# Tuning an antibody Fv against a helix-turn-helix domain protein

The target is a helix-turn-helix domain protein from Roseobacteraceae: MSQKEQSDLKLLTRSEVEQEYGIGKRYLEVAATRREGPAFIKIGRSIRYRREDLESWILEQRVETAADRSVQ

The starting binder is this antibody Fv: VH: QVQLQQPGAELVKPGASVKVSCKASGYTSTFGFSYWVKQRPGQGLEWIGRIFAVSGYANYNQKFKGKATLTVDKSSSTAYMQLSSLTSEDSAVYYCAILSLDPRDPGDYWGQGTSVTVSS VL: DIVMTQSQKFMSTSVGDRVSVTCKASQNVKRQVAWYQQKPGQSPKALIYSASTRYSGVPDRFTGSGSGTDFTLTISNVQSEDLAEYFCQQNYGHTSTFGAGTKLELK

This is the structural model for those sequences.
């Protein structure tokens, strides 16, 4: 199994999510308790995230800023 | 102004591979997805896959798993799509696009397309 | 696996009219729908994301609406330059899919 194949299957810890995606570890902790935020997998007491789920969630978080779009 | 540069055409033989480039200029963010779309003449748009520039992790339409491979070279602001084991069914226009997640520059930018022709 | 269905392949309209292009998702995609315009011989141009948010430079006569499974792109005060094909796209799943397209023709 190549390193890329292992990386593609890897489940991320909250620290790894924060490092790779910039989503705050504290936010992820609170969101999981509230059943919000990215989908996660619970393995015993551990919470893990799939890259697919994180990226789908990021796409959902897009909001238009208050910047004046008519000027462009 | 953001522009995506693709080669205009690629003529390739059946069974070969081709690697189509997509170079971004005027694009200052690395936070986004690069994605690829196939369109045969007179047909609609077919989503091939996307790759998150930060992670290099790609998701594919099941139809294109084993056919297409997506990569990014962040140092050159270039995305690539390699198509393998080419057949006449792969003859199409292939568009690259960038979906920017930068809140200062939200956009969905498209190249002009690469016409891939598979002929004997 | 999410299918995006545009039931109208062709629609005829006149300059100044109001036209609505519909798109139905095979499952709940929340608001994760985008709309694209493609004119003959050109690459697609993104119009709308997140169901109703226009990209910069898109005229306000283009409005998107809907959530869940039913989505609509409405073009008010149709102009001759709006003659094009319109595609919906879902970005809810781990992969994305386009609808088959709706060609807008002027009478």
């Amino acid at each position: 199994m190549s390193q890329k194949e292992q990386s593609d299957l890897k489940l991320l810890t909250r620290s790894e999510v924060e490092q790779e995606y910039g989503i705050g570890k504290r936010y992820l902790e609170v969101a999981a308790t509230r059943r919000e935020g990215p989908a996660f997998i619970k393995i015993g007491r551990s919470i893990r995230y799939r890259r697919e789920d994180l990226e789908s969630w990021i796409l959902e978080q897009r909001v238009e800023t208050a910047a004046d779009r008519s000027v462009q | 102004q953001v522009q995506l540069q693709q080669p205009g055409a690629e003529l390739v033989k059946p069974g070969a591979s081709v690697k189509v480039s997509c170079k971004a200029s005027g694009y200052t963010s690395t936070f986004g997805f690069s994605y690829w779309v196939k369109q045969r003449p007179g047909q609609g748009l077919e989503w091939i896959g996307r790759i998150f520039a930060v992670s290099g992790y790609a998701n594919y339409n099941q139809k294109f798993k084993g056919k297409a491979t997506l990569t990014v070279d962040k140092s050159s602001s270039t995305a690539y799509m390699q198509l393998s084991s080419l057949t006449s069914e792969d003859s199409a226009v292939y568009y690259c696009a960038i979906l920017s997640l930068d809140p200062r520059d939200p956009g969905d930018y498209w190249g002009q397309g690469t016409s891939v022709t598979v002929s004997s | 696996d999410i299918v995006m269905t545009q039931s109208q392949k062709f629609m005829s309209t006149s300059v100044g009219d109001r036209v609505s292009v519909t798109c139905k998702a095979s499952q709940n995609v929340k608001r994760q729908v985008a709309w694209y315009q493609q004119k003959p011989g050109q690459s697609p141009k993104a119009l709308i994301y997140s169901a109703s948010t226009r990209y910069s430079g898109v005229p306000d006569r283009f409005t998107g609406s809907g959530s869940g499974t039913d989505f609509t792109l409405t073009i008010s005060n149709v102009q001759s330059e709006d003659l094009a094909e319109y595609f919906c796209q879902q970005n809810y799943g781990h992969t994305s899919t386009f609808g088959a397209g709706t060609k807008l023709e002027l009478k």

Binder residues are marked HC (heavy chain) or LC (light chain) and numbered sequentially along each chain, without an antibody numbering scheme. Unmarked residues belong to the target. All structures and outcomes here are computed predictions, with no experimental confirmation.

The site centres on an acidic target helix carrying Glu52, Asp53, Glu55 and Glu60 alongside the hydrophobic Ile58 and Leu59. The loop after it contributes Arg62, Val63 and Glu64, and Asp8 and Tyr21 lie nearby. At the start, HC Phe33, HC Phe52 and HC Tyr57 rest against the helix, while CDR-H3 and the region around CDR-L2 meet the loop.

## CDR-H3, CDR-H2 and their light-chain neighbours

If HC p.Pro106Ile and LC p.Asn91Asp are engineered into this binder, the target is predicted to find it a far looser partner. HC Pro106 in CDR-H3 only grazes Arg62, and LC Asn91 in CDR-L3 only grazes Leu59. The variant cannot be placed reliably on the target, so there are no new contacts to read. A carboxylate beside a leucine on an acidic helix is a plausible liability, but neither mutation is tested alone. The start remains the running best.

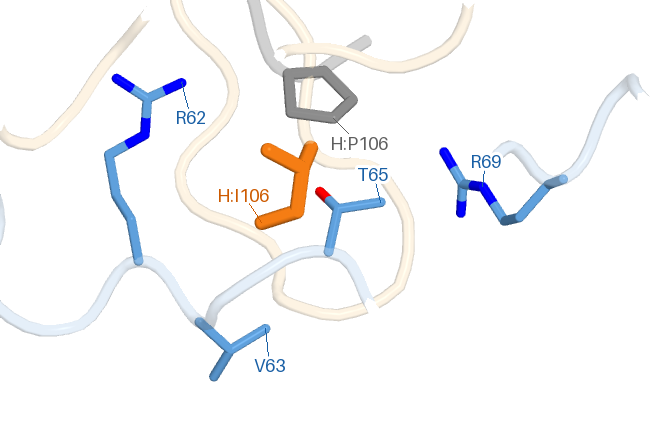
HC p.Pro106Ile near Arg62, Val63, Thr65 and Arg69, with the old side chain gray, the new one orange and target residues blue. The close-ups each come from a single predicted structure, whose polar contacts are dashed; the text counts only contacts that most of the models share.

In the variant with HC p.Tyr57Phe and HC p.Pro106Leu, predicted recognition of the target improves over the running best. HC Tyr57 in CDR-H2 lies against Asp8, Arg51 and Glu52 and hydrogen bonds to Glu52. Phenylalanine gives up that bond, keeps those neighbours and adds Glu55.

In CDR-H3, HC Leu106 now reaches Val63, and the backbones of HC Ser100 and HC Gly107 gain hydrogen bonds to Arg62. HC Arg50 also meets Leu59, while LC Tyr49 loses its packing against Arg62. Removing the proline may let CDR-H3 settle around the arginine, though the gain can only be credited to the pair. Both mutations carry forward.

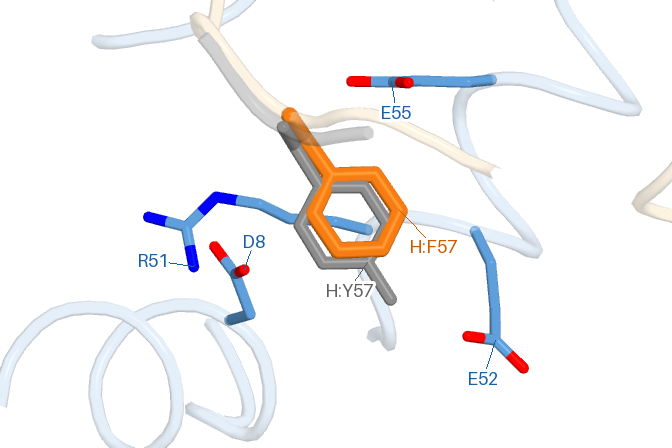
HC p.Tyr57Phe with target Asp8, Arg51, Glu52 and Glu55.

Should HC p.Gly56Ala and HC p.Phe57Gln be made, recognition is expected to deteriorate sharply. In CDR-H2, HC Gly56 brushes Lys4 and HC Phe57 covers Asp8, Arg51, Glu52 and Glu55. No dependable complex emerges for the variant. A flexible amide may be a poor substitute for a flat ring lying across these side chains, or the turn may need glycine's backbone freedom. Neither mutation is kept.

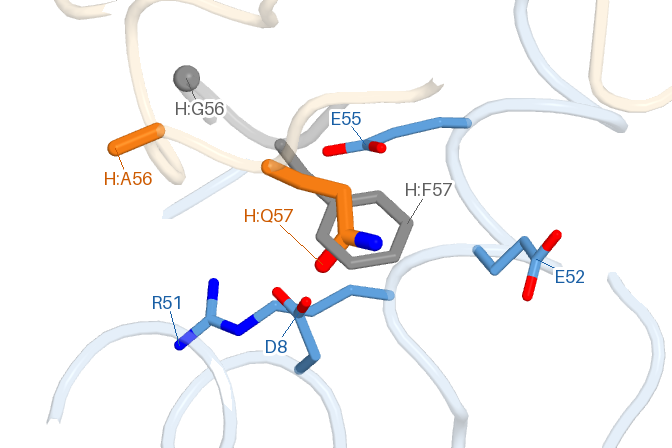
HC p.Phe57Gln and HC p.Gly56Ala with target Asp8, Arg51, Glu52 and Glu55.

The binder with LC p.Tyr55Gln and LC p.Gly93Asp is predicted to underperform the running best by a wide margin. LC Tyr55 in CDR-L2 hydrogen bonds to Arg62, and LC Gly93 in CDR-L3 lightly touches Ser56. With both replaced, the binding mode becomes uncertain. Glutamine may not reach as far as tyrosine, and aspartate brings negative charge toward an already acidic helix. The pair is dropped.

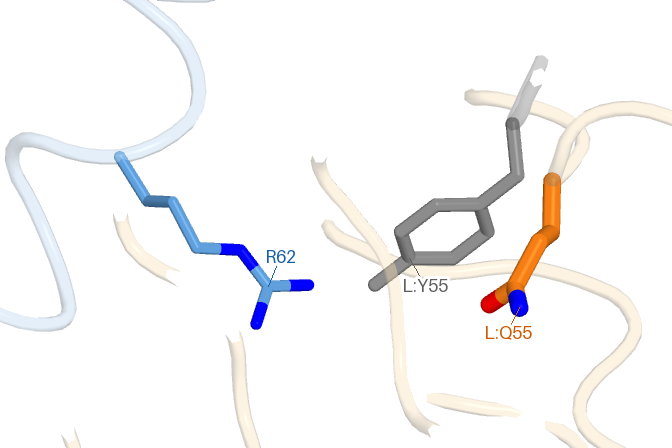
LC p.Tyr55Gln beside target Arg62.

If HC p.Val54Leu and LC p.Tyr49Arg are introduced, the Fv is predicted to become a much looser partner. HC Val54 in CDR-H2 skims Glu20 and Tyr21, while the framework residue LC Tyr49 skims Arg62, Val63 and Glu64. Such light contacts do not explain the loss, and the variant has no trustworthy placement. Repulsion between the new arginine and Arg62 is one possibility. The running best stands.

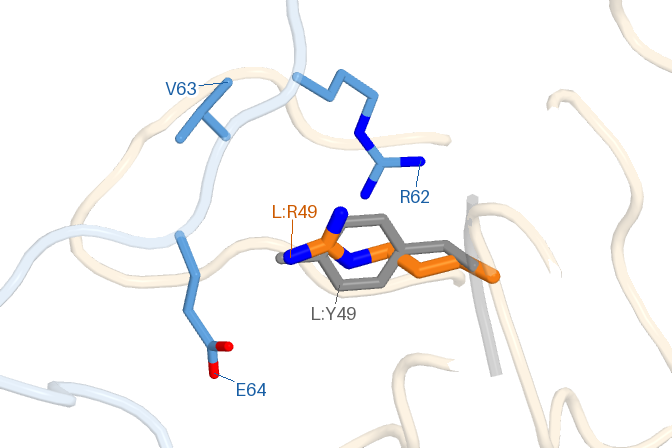
LC p.Tyr49Arg with target Arg62, Val63 and Glu64.

## The end of the helix and Arg62

In the variant with HC p.Gly32Ala and HC p.Leu101Phe, computed recognition is better than in the running best. HC Leu101 in CDR-H3 contacts Ile58 and Arg62, and phenylalanine keeps both while extending over Leu59. A broader ring plausibly suits this hydrophobic patch on an otherwise highly charged helix.

HC position 32 in CDR-H1 has no consistent target contact as either residue, although alanine could stiffen its loop. Elsewhere, HC Phe31 gains contact with Ile58 and HC Val54 with Tyr21. The two mutations' shares cannot be separated, and both carry forward.

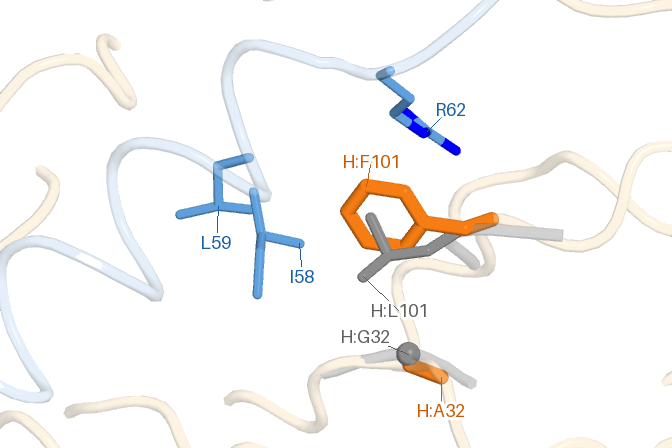
HC p.Leu101Phe and HC p.Gly32Ala with target Ile58, Leu59 and Arg62.

Should HC p.Gly107Pro and LC p.Tyr55Phe be made, predicted recognition falls steeply. Both original residues hold Arg62: HC Gly107 through a backbone hydrogen bond, and LC Tyr55 through a hydrogen bond and packing. The variant yields no reliable complex. Proline restricts the backbone and phenylalanine lacks the hydroxyl, so either could disturb the arginine's seat. Both are discarded.

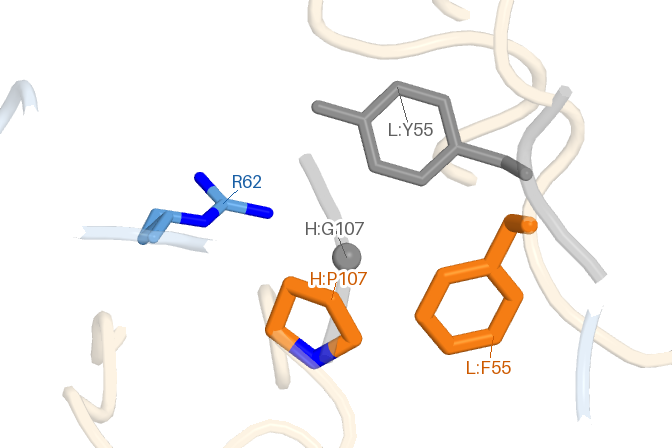
LC p.Tyr55Phe and HC p.Gly107Pro around target Arg62.

The binder with LC p.Gln32Met is predicted to outbind the running best. LC Gln32 in CDR-L1 rests against Glu60, whereas methionine touches both Glu60 and Leu59. Methionine is similar in length and flexibility but nonpolar, which probably makes it a better neighbour for the leucine while it still lies along the glutamate. As a lone mutation it earns the credit, and this variant becomes the running best.

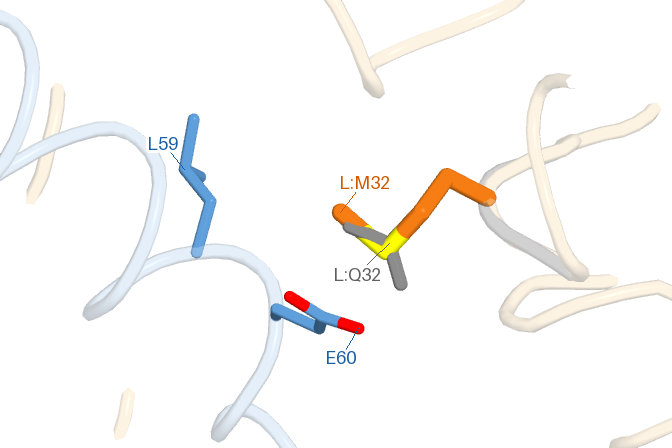
LC p.Gln32Met with target Leu59 and Glu60.

If HC p.Leu99Glu is engineered in, the target is expected to find the binder a far looser partner. HC Leu99 in CDR-H3 sits against Arg62, so a salt bridge might seem within reach, yet the variant finds no convincing bound arrangement. The likely problem is the cost of stripping water from a carboxylate in a snug, nonpolar spot. Leucine stays.

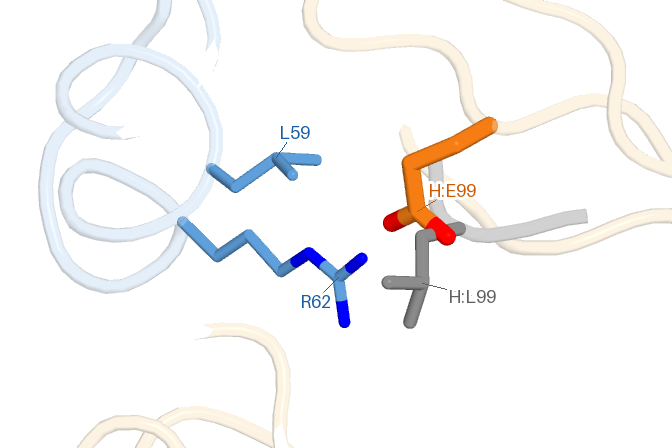
HC p.Leu99Glu with target Leu59 and Arg62.

## Along the helix, from Glu55 to Glu60

In the HC p.Phe52Lys variant, modelled recognition is far poorer than in the running best. HC Phe52 in CDR-H2 spans Tyr21, Glu55 and Ile58, and with lysine there the complex is too uncertain to assign contacts. A positive charge could in principle pair with Glu55, but the fit of the phenyl ring between an aromatic and an aliphatic neighbour appears to matter more. The mutation is dropped.

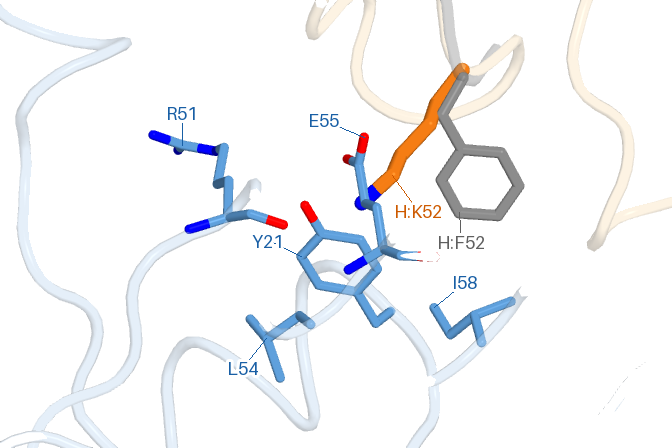
HC p.Phe52Lys laid onto the earlier design's pose, with target Tyr21, Arg51, Leu54, Glu55 and Ile58.

Should LC p.Lys30Gly be made, recognition is predicted to deteriorate. LC Lys30 in CDR-L1 forms a salt bridge with Glu60, while glycine makes no lasting contact. This suggests that the charge pair is useful, although glycine may also loosen the loop. Lysine is retained.

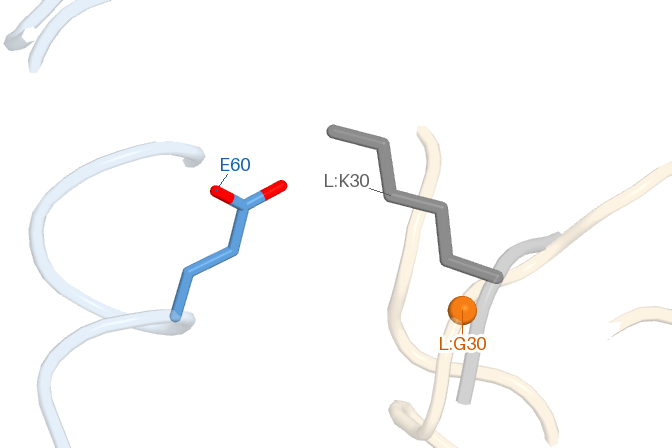
LC p.Lys30Gly beside target Glu60.

The binder with HC p.Phe52Trp and LC p.Tyr55Leu falls far short of the running best in predicted binding. The mutations alter both the ring against Tyr21, Glu55 and Ile58 and the tyrosine holding Arg62, and no credible placement results. Tryptophan may be too bulky, and a leucine side chain cannot hydrogen bond to the arginine. Either could be responsible, and neither is kept.

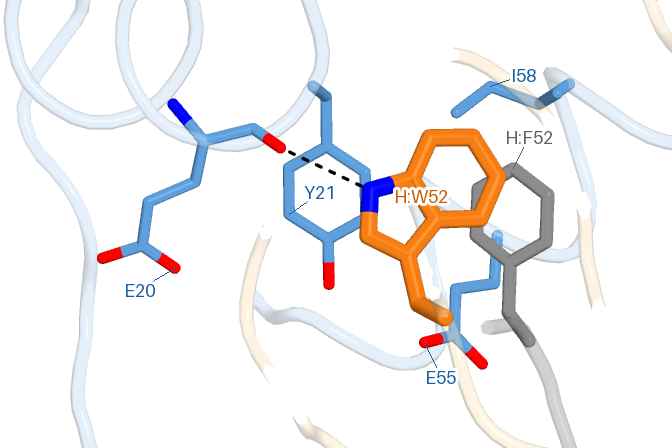
HC p.Phe52Trp with target Glu20, Tyr21, Glu55 and Ile58.

## CDR-H3 against the target loop

If HC p.Leu106Asp and LC p.Gly93Leu are built in, the Fv is computed to be a looser partner. In the running best, HC Leu106 lies along Arg62, Val63 and Glu64. Aspartate trades that for a salt bridge to Arg62, and the backbone bonds from HC Ser100 and HC Gly107 to the arginine disappear.

LC Leu93 makes a backbone hydrogen bond to Ser56, which glycine only brushes, while HC Val54 gains Glu20 and LC Tyr49 gains Arg62. These additions apparently fail to repay what CDR-H3 loses, so a new salt bridge is no guarantee of progress. The running best is unchanged.

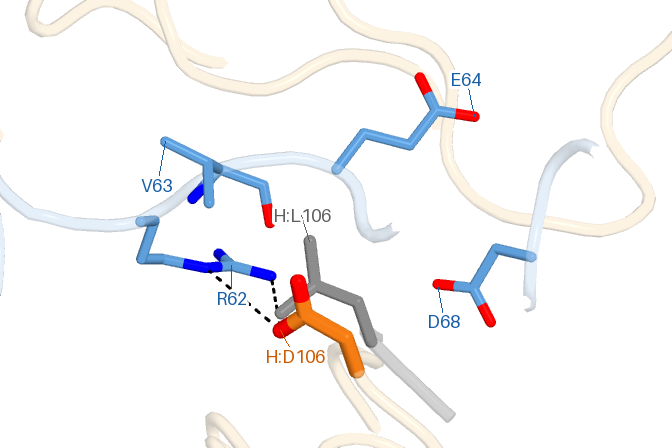
HC p.Leu106Asp with target Arg62, Val63, Glu64 and Asp68.

In the variant with HC p.Phe31Met and HC p.Leu106Thr, predicted recognition is poorer than in the running best. HC Phe31 in CDR-H1 leans on Ile58, but methionine finds no stable contact. HC Thr106, shorter and more polar than leucine, only grazes Arg62, Val63 and Thr65. LC Tyr49 picks up Arg62 and LC Thr53 picks up Glu64, but the nonpolar packing lost at one or both mutated positions seems to outweigh this. The pair is set aside.

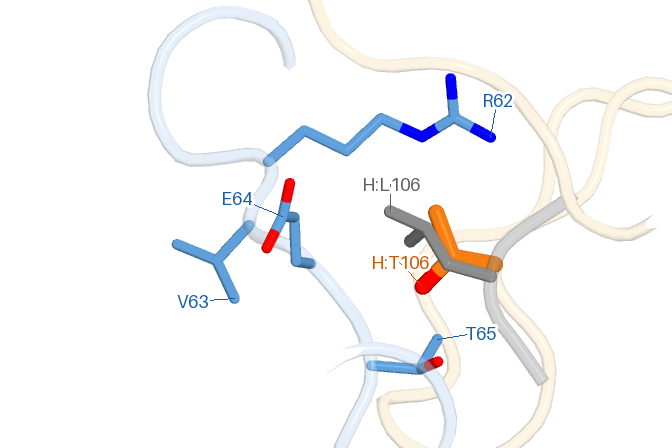
HC p.Leu106Thr with target Arg62, Val63, Glu64 and Thr65.

Should HC p.Leu99Phe be made, recognition is expected to worsen greatly. The ring keeps leucine's contact with Arg62 and adds Leu59. However, LC Tyr55 loses its hydrogen bond to Arg62, HC Phe31 loses Ile58 and HC Val54 loses Tyr21. The larger side chain probably acts as a wedge, gaining contact locally while shifting the rest of the interface. Together with the glutamate result, this suggests that both size and polarity matter here, and leucine stays.

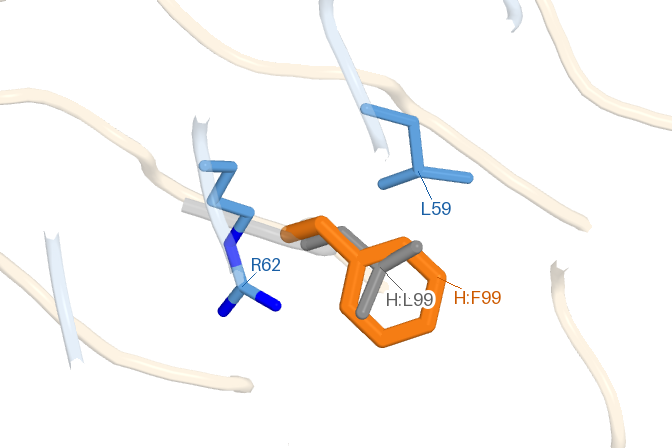
HC p.Leu99Phe with target Leu59 and Arg62.

## CDR-H2 and CDR-L1 on the helix

The binder with HC p.Ser55Ala is predicted to underperform the running best severely. HC Ser55 in CDR-H2 touches Tyr21 and hydrogen bonds to Glu55, and alanine keeps only the Tyr21 contact. HC Asn59 forms a bond to Glu55 instead, while HC Val54 slips off Tyr21. The serine hydroxyl seems to position the loop in a way the substitute bond does not. Serine is kept.

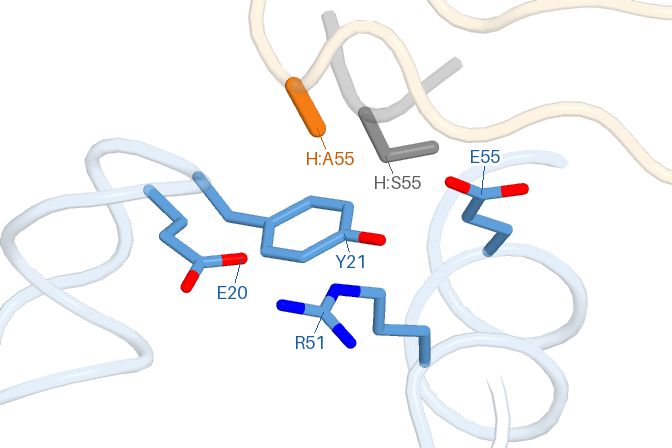
HC p.Ser55Ala with target Glu20, Tyr21, Arg51 and Glu55.

If HC p.Leu106Thr and LC p.Met32Arg are engineered in, the target is predicted to find the binder a much looser partner. The mutations replace the leucine along Arg62, Val63 and Glu64 and the methionine against Leu59 and Glu60, leaving no well-defined complex. The earlier variant carrying HC Thr106 suffers less, which casts suspicion on putting a charge beside Leu59, even with Glu60 close by. The arginine is never tested alone, however. Neither mutation is adopted.

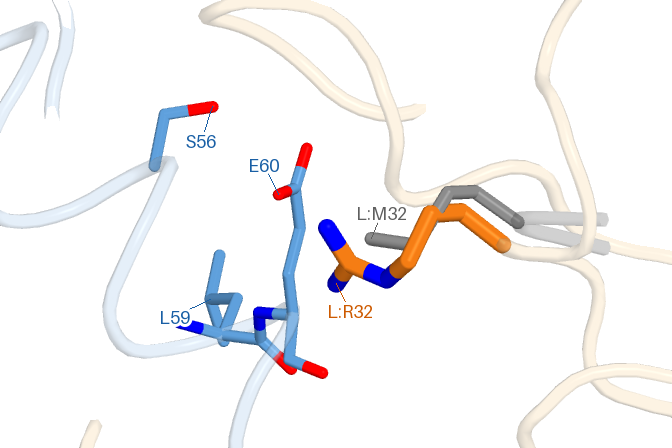
LC p.Met32Arg with target Ser56, Leu59 and Glu60.

## The whole interface

The overall best design carries HC p.Gly32Ala, HC p.Tyr57Phe, HC p.Leu101Phe, HC p.Pro106Leu and LC p.Gln32Met. Its predicted binding is far better than that of the start, and its interface is modelled with moderate confidence.

Its sequence is: VH: QVQLQQPGAELVKPGASVKVSCKASGYTSTFAFSYWVKQRPGQGLEWIGRIFAVSGFANYNQKFKGKATLTVDKSSSTAYMQLSSLTSEDSAVYYCAILSFDPRDLGDYWGQGTSVTVSS VL: DIVMTQSQKFMSTSVGDRVSVTCKASQNVKRMVAWYQQKPGQSPKALIYSASTRYSGVPDRFTGSGSGTDFTLTISNVQSEDLAEYFCQQNYGHTSTFGAGTKLELK

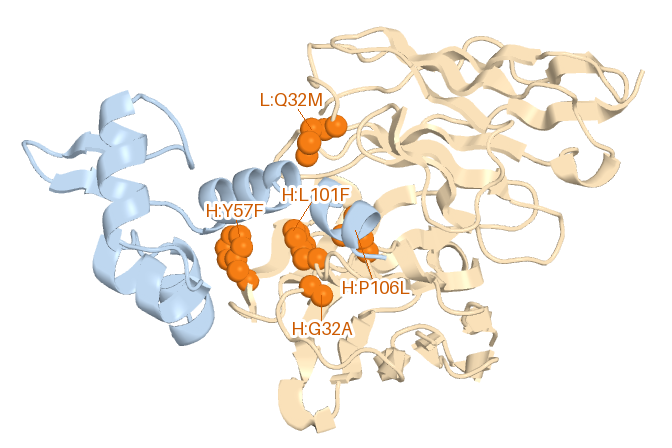
The whole final complex, with the target pale blue, the binder pale orange and side chains that differ from the start as orange spheres.

On the helix, the predictions favor nonpolar cover for Ile58 and Leu59, supplied by HC Phe31, HC Phe33, HC Phe101 and LC Met32. They also favor phenyl rings at HC 52, between Tyr21 and Ile58, and at HC 57, across Asp8, Arg51, Glu52 and Glu55. The best-supported polar contacts are the small hydroxyl of HC Ser55 to Glu55 and the positive charge of LC Lys30 to Glu60. LC His94 also bonds to Asp53, but its importance is untested.

On the loop, the predictions favor enclosing Arg62 with neutral groups: leucines at HC 99 and HC 106, backbone bonds from HC Ser100 and HC Gly107, and tyrosine at LC 55. Every variant replacing that tyrosine fares far worse, though each carries a second mutation.

They argue against extra bulk at HC 99, against removing the HC Ser55 hydroxyl, and against swapping a well-fitted hydrophobic side chain for a charged one merely because the target offers an opposite charge nearby.